# Nanobody substitutions against the hydrogenase maturation factor HypA

The target is HypA from an unclassified Candidatus Micrarchaeota organism.

Target sequence: MILLHEMHLASELIEEARREGDDICEIEAEVGELAPITCEELLEALGKLVDWQVRLSEKQACVKCGCGFAGRPSIVAREHDLVLFKCPKCGRVPKVLEGDAIILKAVLKGGK

Starting nanobody, numbered sequentially: EVQLVESGGGLVQAGGSLRLSCVASGITIKDAFMAWYRQPPGNERDWVATIGKNAVAYADSVKGRFTVSRDNAKNTLYLQMNSLEPEDTATYYCWDHDIKIWGQGTLVTVSS

The two are predicted to dock like this:
Amino acid sequence: MILLHEMHLASELIEEARREGDDICEIEAEVGELAPITCEELLEALGKLVDWQVRLSEKQACVKCGCGFAGRPSIVAREHDLVLFKCPKCGRVPKVLEGDAIILKAVLKGGK
Amino acid sequence: EVQLVESGGGLVQAGGSLRLSCVASGITIKDAFMAWYRQPPGNERDWVATIGKNAVAYADSVKGRFTVSRDNAKNTLYLQMNSLEPEDTATYYCWDHDIKIWGQGTLVTVSS
């Protein structure tokens, strides 16, 4: 079952890709581990919307905490559109530096 | 009865390669959303790679070294693992996302 927010996120990525042109054959994107969608969920949603080749990779998150910790957060739980995480050193909610977004990395067009 | 059976695990030196197989019976895996997961000793099961009809996705730690593929004629999913590192040591599991079944796993041990 694909949820409405997953279809919305997939549609936004498709719209971003289509700003490159109308003859797309493949896209490459990164999905942050703290993003409100997993690679598998995004692949399923994209497969229902386009017939393109799709290459995704997960991007590990990096956070910085007021306690001095910098690195990968401790992930507590993942729900449909929410990732709960904390600083592994002190347990507080740290600032996310990277790994919370879906990033379009490449668009390949047909005719090559 | 629906089954996924992994094979191809073993002991390999760092820098080496292995090819894992997952043979499906009782279902056809053509165009199915299939995945590889791994469970390192004493740790939780981690996502490795996913394949769909026109799509692949990889965890950050394996991108560029591992390739997921399938052979429809043999009803078999593959994981080609190159440039193996000791951190790749784990029991590897095949997963069918659509019917939510696991294989029994195959052990990969990478020695330094």

All structures and binding outcomes here are computed predictions, not laboratory measurements.

## Trial 1: A57G

Suppose A57G were present. Would the nanobody be predicted to bind HypA more poorly?

Yes, more poorly. Its CDR2 residue Ala57 rests against the target's Cys39, Leu43 and Leu56. Glycine removes that methyl group and loosens the backbone, either of which may explain why the variant finds no reliable binding position.

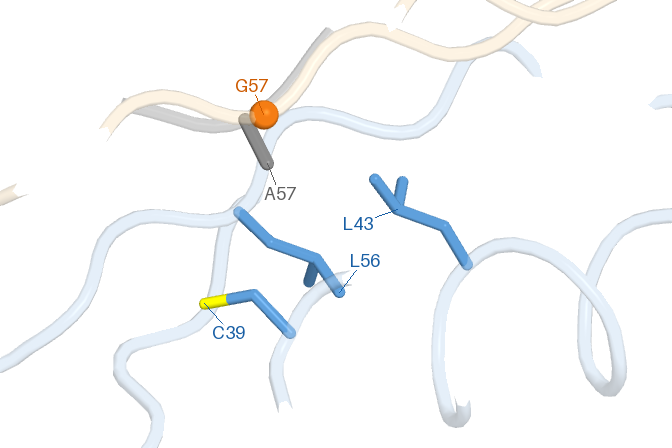
A57G beside target Cys39, Leu43 and Leu56, with the old side chain gray, the new one orange and target residues blue. Dashes in these pictures mark polar contacts in a single prediction; the text counts only contacts that most of the models share.

## Trial 2: F33L+A55V+H97N

Is the F33L+A55V+H97N variant predicted to bind more strongly than the parent sequence?

No, far more weakly. In the parent, Phe33 (CDR1) lies against target Leu43 and Glu44, Ala55 (CDR2) meets target Leu43 and Val54, and His97 (CDR3) grazes target Glu40 and Glu44. The variant cannot be placed with confidence, and no single substitution can be blamed.

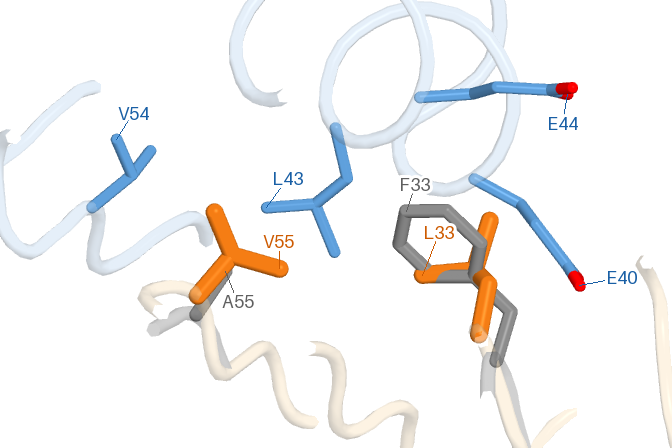
A55V and F33L beside target Glu40, Leu43, Glu44 and Val54.

## Trial 3: A35S

Does A35S favour or disfavour predicted binding?

It strongly favours it. The nanobody's Ala35, in CDR1, only brushes target Glu40, whereas serine hydrogen-bonds to it. A small hydroxyl plausibly gives this carboxylate a partner without crowding it. Binder Tyr37 and His97 now press against Glu40 too, while Thr50 lets go of it, and binder Asp60 gains a hydrogen bond to the backbone of target Glu58. This variant becomes the parent sequence.

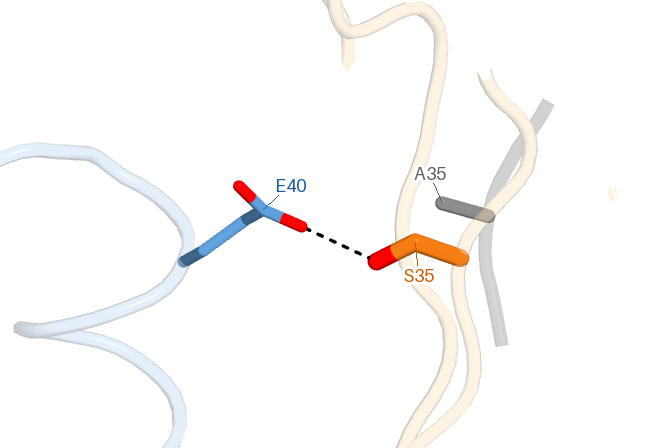
A35S beside target Glu40.

## Trial 4: F33I+N54Q+D98E

Is F33I+N54Q+D98E expected to help binding, hurt it or be neutral?

It is expected to hurt badly, and no dependable complex emerges. In the parent, Phe33 covers target Glu40, Leu43 and Glu44, Asn54 (CDR2) hydrogen-bonds to target Gln53, and Asp98 (CDR3) sits near the like-charged target Glu44. Isoleucine removes the ring, glutamine shifts the amide outward and glutamate keeps the negative charge, but their effects cannot be separated.

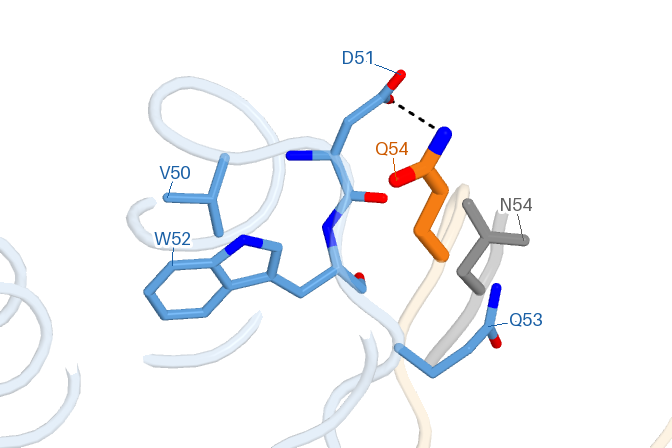
N54Q beside target Val50, Asp51, Trp52 and Gln53.

## Trial 5: S35R+T50A+N54Y

How does S35R+T50A+N54Y rate as a modification to predicted binding?

Very harmful, most likely. Arginine replaces the serine that bonds to target Glu40, alanine trims the CDR2 threonine touching target Leu43, and tyrosine replaces the amide that bonds to target Gln53. Arginine complements glutamate in charge but may be too long here, though that is a guess with three changes and no reliable complex.

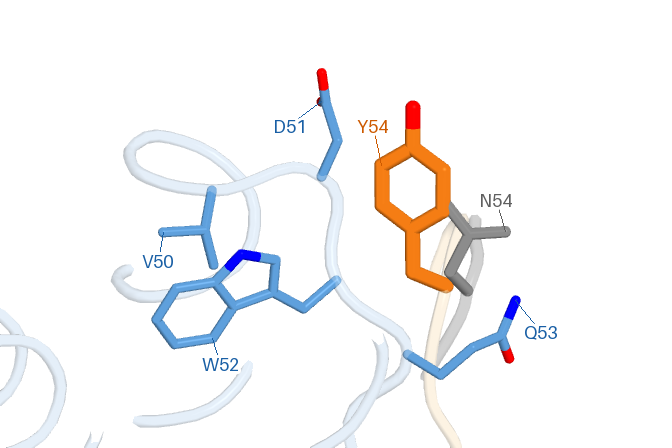
N54Y, laid onto the parent's pose, beside target Val50, Asp51, Trp52 and Gln53.

## Trial 6: V56I

Suppose V56I were present. Would the modelled binding be poorer?

Yes, much poorer. The nanobody's Val56, in CDR2, pairs its backbone with target Val54 and Leu56 and leans on target Arg55. Isoleucine keeps all of this. Elsewhere, binder Ala55 parts from target Val54 and binder Asp60 loses its bond to target Glu58, but these small shifts do not readily explain so large a decline.

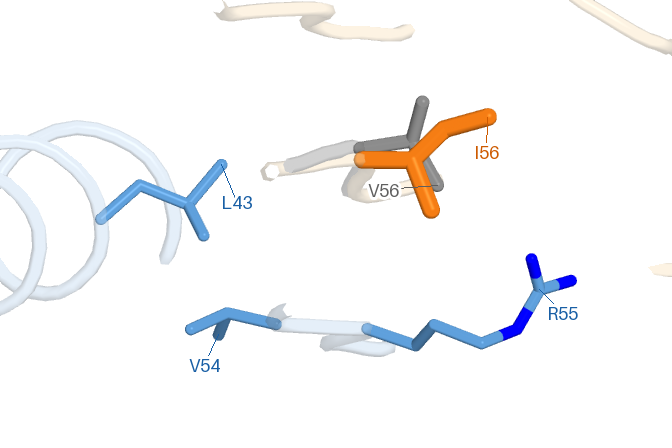
V56I beside target Leu43, Val54 and Arg55.

## Trial 7: T50I

Is the T50I variant a stronger predicted binder than the parent sequence?

No, a much weaker one. Binder Thr50 touches target Leu43, and isoleucine reaches Glu40 as well. Binder Trp47 gains a hydrogen bond to Glu40, but Phe33 loses touch with it and Asp60 loses its bond to target Glu58. A bulkier, wholly nonpolar side chain may be a poor neighbour for the Glu40 carboxylate.

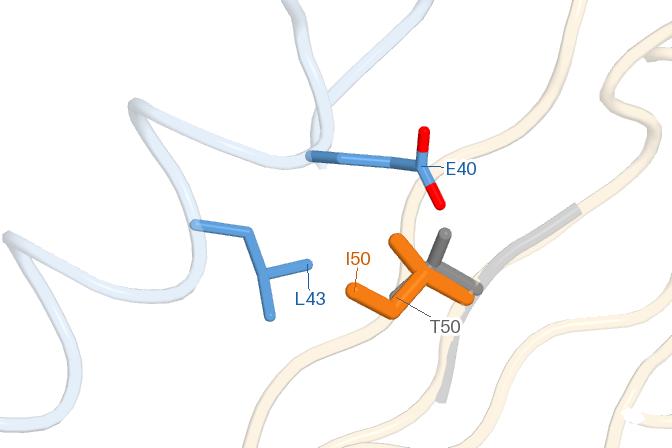
T50I beside target Glu40 and Leu43.

## Trial 8: F33G+A59Y+K100L

Does F33G+A59Y+K100L favour or disfavour binding in the prediction?

It strongly disfavours it, leaving the nanobody's placement uncertain. In the parent, Ala59 (CDR2) only skims target Glu58, and Lys100 (CDR3) has no lasting target contact. Stripping the Phe33 ring from target Glu40, Leu43 and Glu44 is therefore the natural suspect, although it is not tested alone.

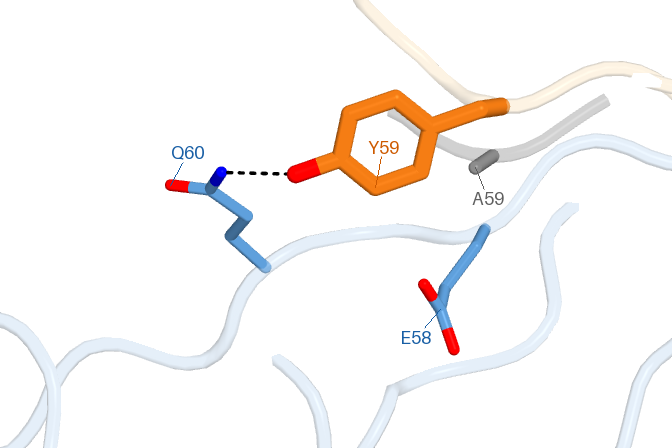
A59Y beside target Glu58 and Gln60.

## Trial 9: F33L+A55V+A57G

Should F33L+A55V+A57G help, hurt or leave predicted binding unchanged?

It helps. Binder Leu33 keeps only the contact with target Glu44, Val55 offers more hydrophobic surface than alanine to target Leu43 and Val54, and Gly57 scarcely reaches target Leu56, which alanine rested on. Binder Asn54 leaves target Gln53 and hydrogen-bonds to the backbone of target Val50 and Trp52, while binder Asp60 loses its bond to target Glu58.

All three substitutions appeared in earlier losing variants, but they now act together, with Ser35 present and His97 intact. Context evidently matters, and none can take the credit alone. This variant becomes the parent sequence.

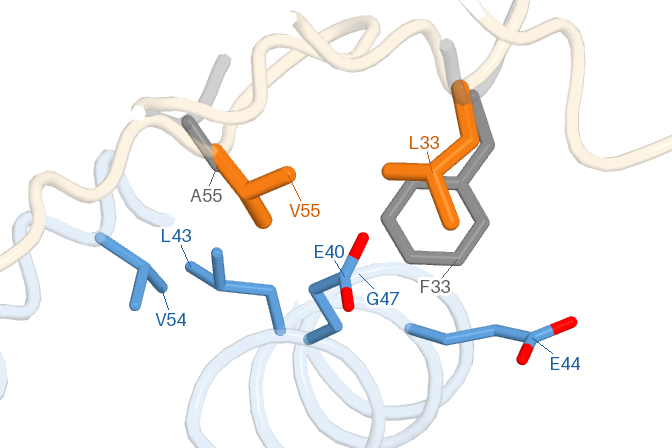
A55V and F33L beside target Glu40, Leu43, Glu44, Gly47 and Val54.

## Trial 10: H97Y

How would you rate the expected effect of H97Y on binding?

Harmful, most likely. In this parent, His97 both rests on target Glu40 and hydrogen-bonds to it, whereas tyrosine hardly makes contact. Binder Ser35 also loses its bond to Glu40, and Tyr37 its packing there, suggesting that the larger ring unsettles the whole polar cluster.

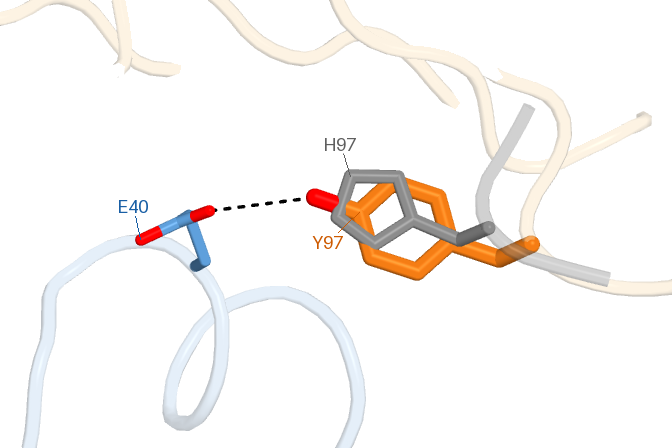
H97Y beside target Glu40.

## Trial 11: T50E

Suppose T50E were present. Would you expect poorer binding?

Yes, poorer binding is predicted. Glutamate keeps the threonine's contact with target Leu43 but brings a negative charge up against target Glu40, which loses its bond to binder Ser35 and its packing with Tyr37. Repulsion probably contributes, though the decline with isoleucine suggests that size matters too.

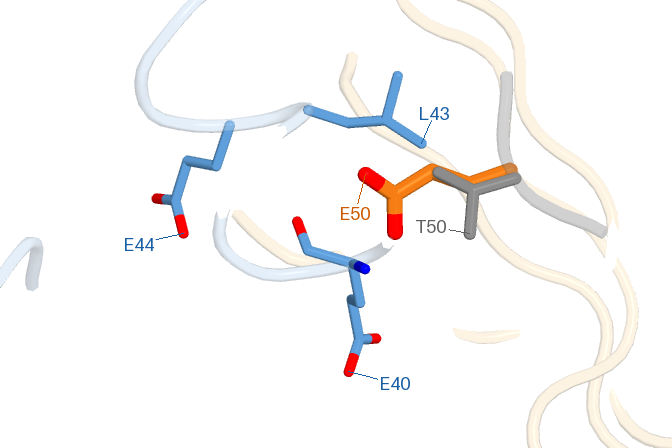
T50E beside target Glu40, Leu43 and Glu44.

## Trial 12: S35D

Is the S35D variant predicted to bind more tightly than the parent sequence?

No, far less tightly. The hydroxyl that bonds to target Glu40 gives way to a carboxylate of the same charge as Glu40, and binder His97 loses both its bond and its packing there. Trading a hydrogen-bond donor for a repelling group is the likely cause.

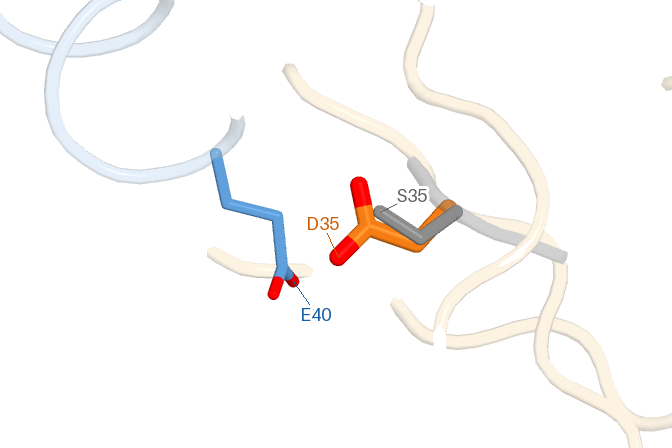
S35D beside target Glu40.

## Trial 13: N54M

Does N54M favour or disfavour modelled binding?

It disfavours it heavily. Methionine keeps the main-chain pairing with target Val54 and lies against target Trp52 and Gln53, but it cannot reproduce the asparagine's hydrogen bonds to the backbone of target Val50 and Trp52. Nonpolar contact seems a poor replacement for those bonds.

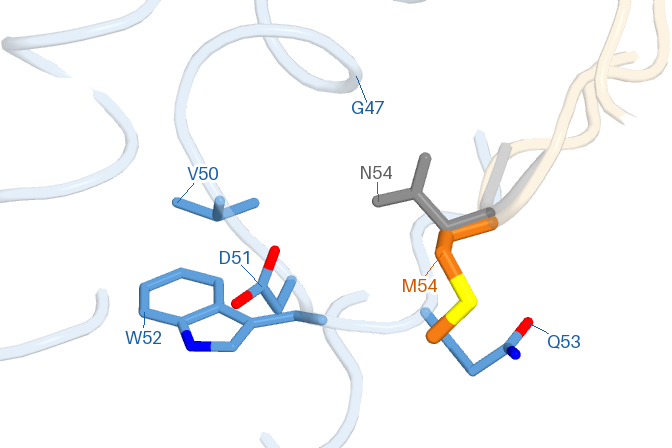
N54M beside target Gly47, Val50, Asp51, Trp52 and Gln53.

## Trial 14: V56Q+Y58S+A59Y

Is V56Q+Y58S+A59Y predicted to help, hurt or be neutral?

About neutral. Binder Gln56 and Ser58, both in CDR2, preserve the backbone pairing with target Val54, Leu56 and Glu58, and Gln56 adds a hydrogen bond to target Arg55. Binder Tyr59 bonds to target Glu33, Gln60 and Arg72, far outreaching alanine, while binder Lys63 loses its bond to target Ser57. Pairing through the main chain may explain the tolerance, but the added contacts bring no net gain, and the parent sequence stays.

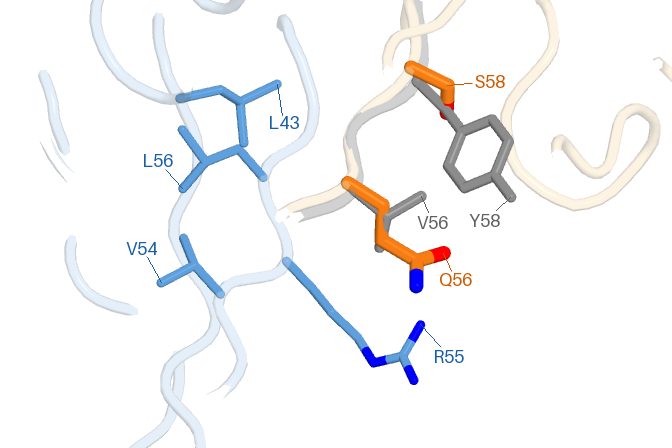
V56Q and Y58S beside target Leu43, Val54, Arg55 and Leu56.

## Trial 15: L33H+S35A+V55A

What is the likely effect of L33H+S35A+V55A on predicted binding?

Severely harmful, with no trustworthy complex. Histidine replaces the leucine on target Glu44, one alanine removes the hydroxyl serving target Glu40, and the other shrinks the side chain facing target Leu43 and Val54. Losing Ser35 probably matters, given trial 3, but the others may contribute.

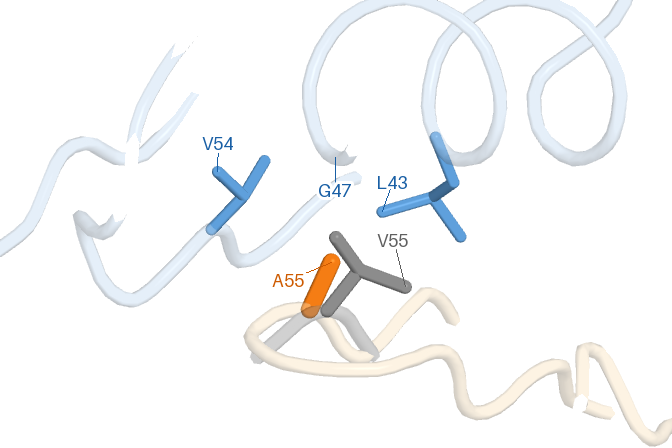
V55A beside target Leu43, Gly47 and Val54.

## Trial 16: L33I+V56K+G57D

Suppose L33I+V56K+G57D were present. Would the nanobody be a poorer predicted binder?

Yes, a far poorer one, whose position cannot be resolved. Isoleucine reshapes the side chain on target Glu44, lysine puts a positive charge where valine met target Arg55, and aspartate replaces a glycine near the hydrophobic target Leu43 and Leu56. Either charge could be unwelcome, but neither is isolated.

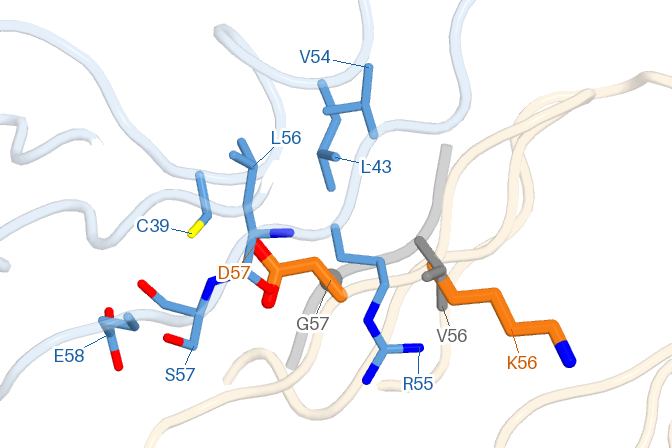
V56K and G57D, laid onto the parent's pose, beside target Cys39, Leu43, Val54, Arg55 and Leu56.

## Trial 17: L33W+T50I+V56W

Does the L33W+T50I+V56W variant bind more strongly than the parent sequence in the prediction?

No, far more weakly, and it has no convincing placement. The substitutions enlarge side chains facing target Glu44, Leu43 and Arg55, respectively, so crowding is plausible. T50I alone was already damaging in an earlier parent, so the tryptophans' share is unknown.

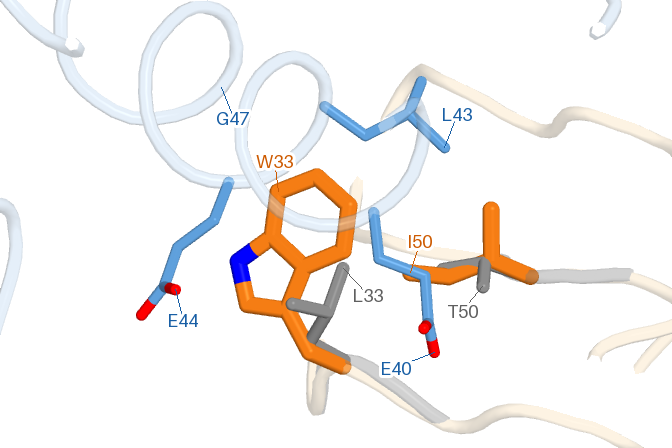
L33W and T50I, laid onto the parent's pose, beside target Glu40, Leu43, Glu44 and Gly47.

## Trial 18: G57R

Is G57R expected to favour or disfavour binding?

It is expected to disfavour binding sharply. Binder Gly57 only just reaches target Leu43 and Leu56, and with arginine no credible complex forms. A long, charged side chain probably cannot fit between the paired backbone and these leucines.

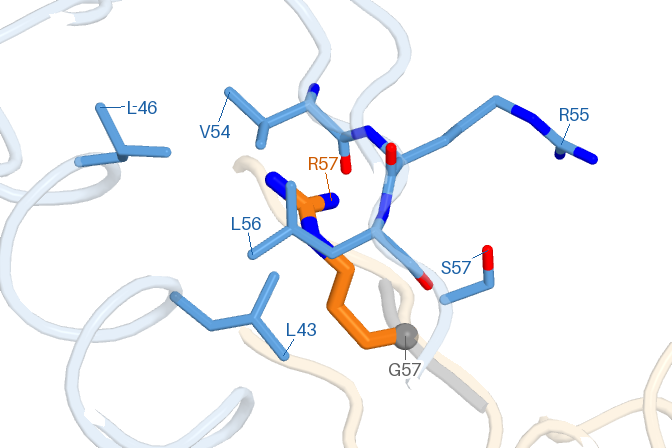
G57R, laid onto the parent's pose, beside target Leu43, Leu46, Val54, Arg55, Leu56 and Ser57.

## The resulting design

The best design comes from trial 9 and carries F33L+A35S+A55V+A57G. It is predicted to bind far better than the starting nanobody, with a confidently modelled interface.

Final sequence: EVQLVESGGGLVQAGGSLRLSCVASGITIKDALMSWYRQPPGNERDWVATIGKNVVGYADSVKGRFTVSRDNAKNTLYLQMNSLEPEDTATYYCWDHDIKIWGQGTLVTVSS

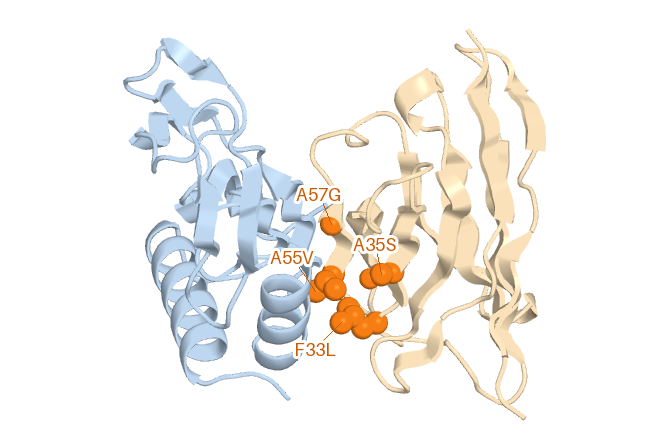
The whole final complex, with the target pale blue, the nanobody pale orange and the side chains that differ from the start as orange spheres.

## What HypA wants from a binder

The predictions favour small or hydrogen-bonding side chains around Glu40 on the target's helix. Binder Ser35 is the clearest single gain, and His97 and framework Tyr37 also bond to Glu40. Framework Trp47 covers target Cys39 and Glu40, and Leu33 meets target Glu44. Acidic residues at binder positions 35 and 50, isoleucine at 50 and tyrosine at 97 are best avoided.

They also favour keeping CDR2 paired with the target's strand, through the backbone of binder residues 54, 56 and 58, with framework Asp60 and Lys63 adding contacts alongside. Binder position 54 prefers asparagine to methionine, apparently for its bonds to the target backbone. Position 56 accepts valine, or glutamine in one combination, yet even isoleucine fares badly in an earlier parent.

Facing target Leu43, the predictions favour compact residues: Thr50, Val55 and Gly57 in the binder, with no long, charged side chain at 57. Leu33, Val55 and Gly57 are supported only as a set, in a nanobody that already has Ser35.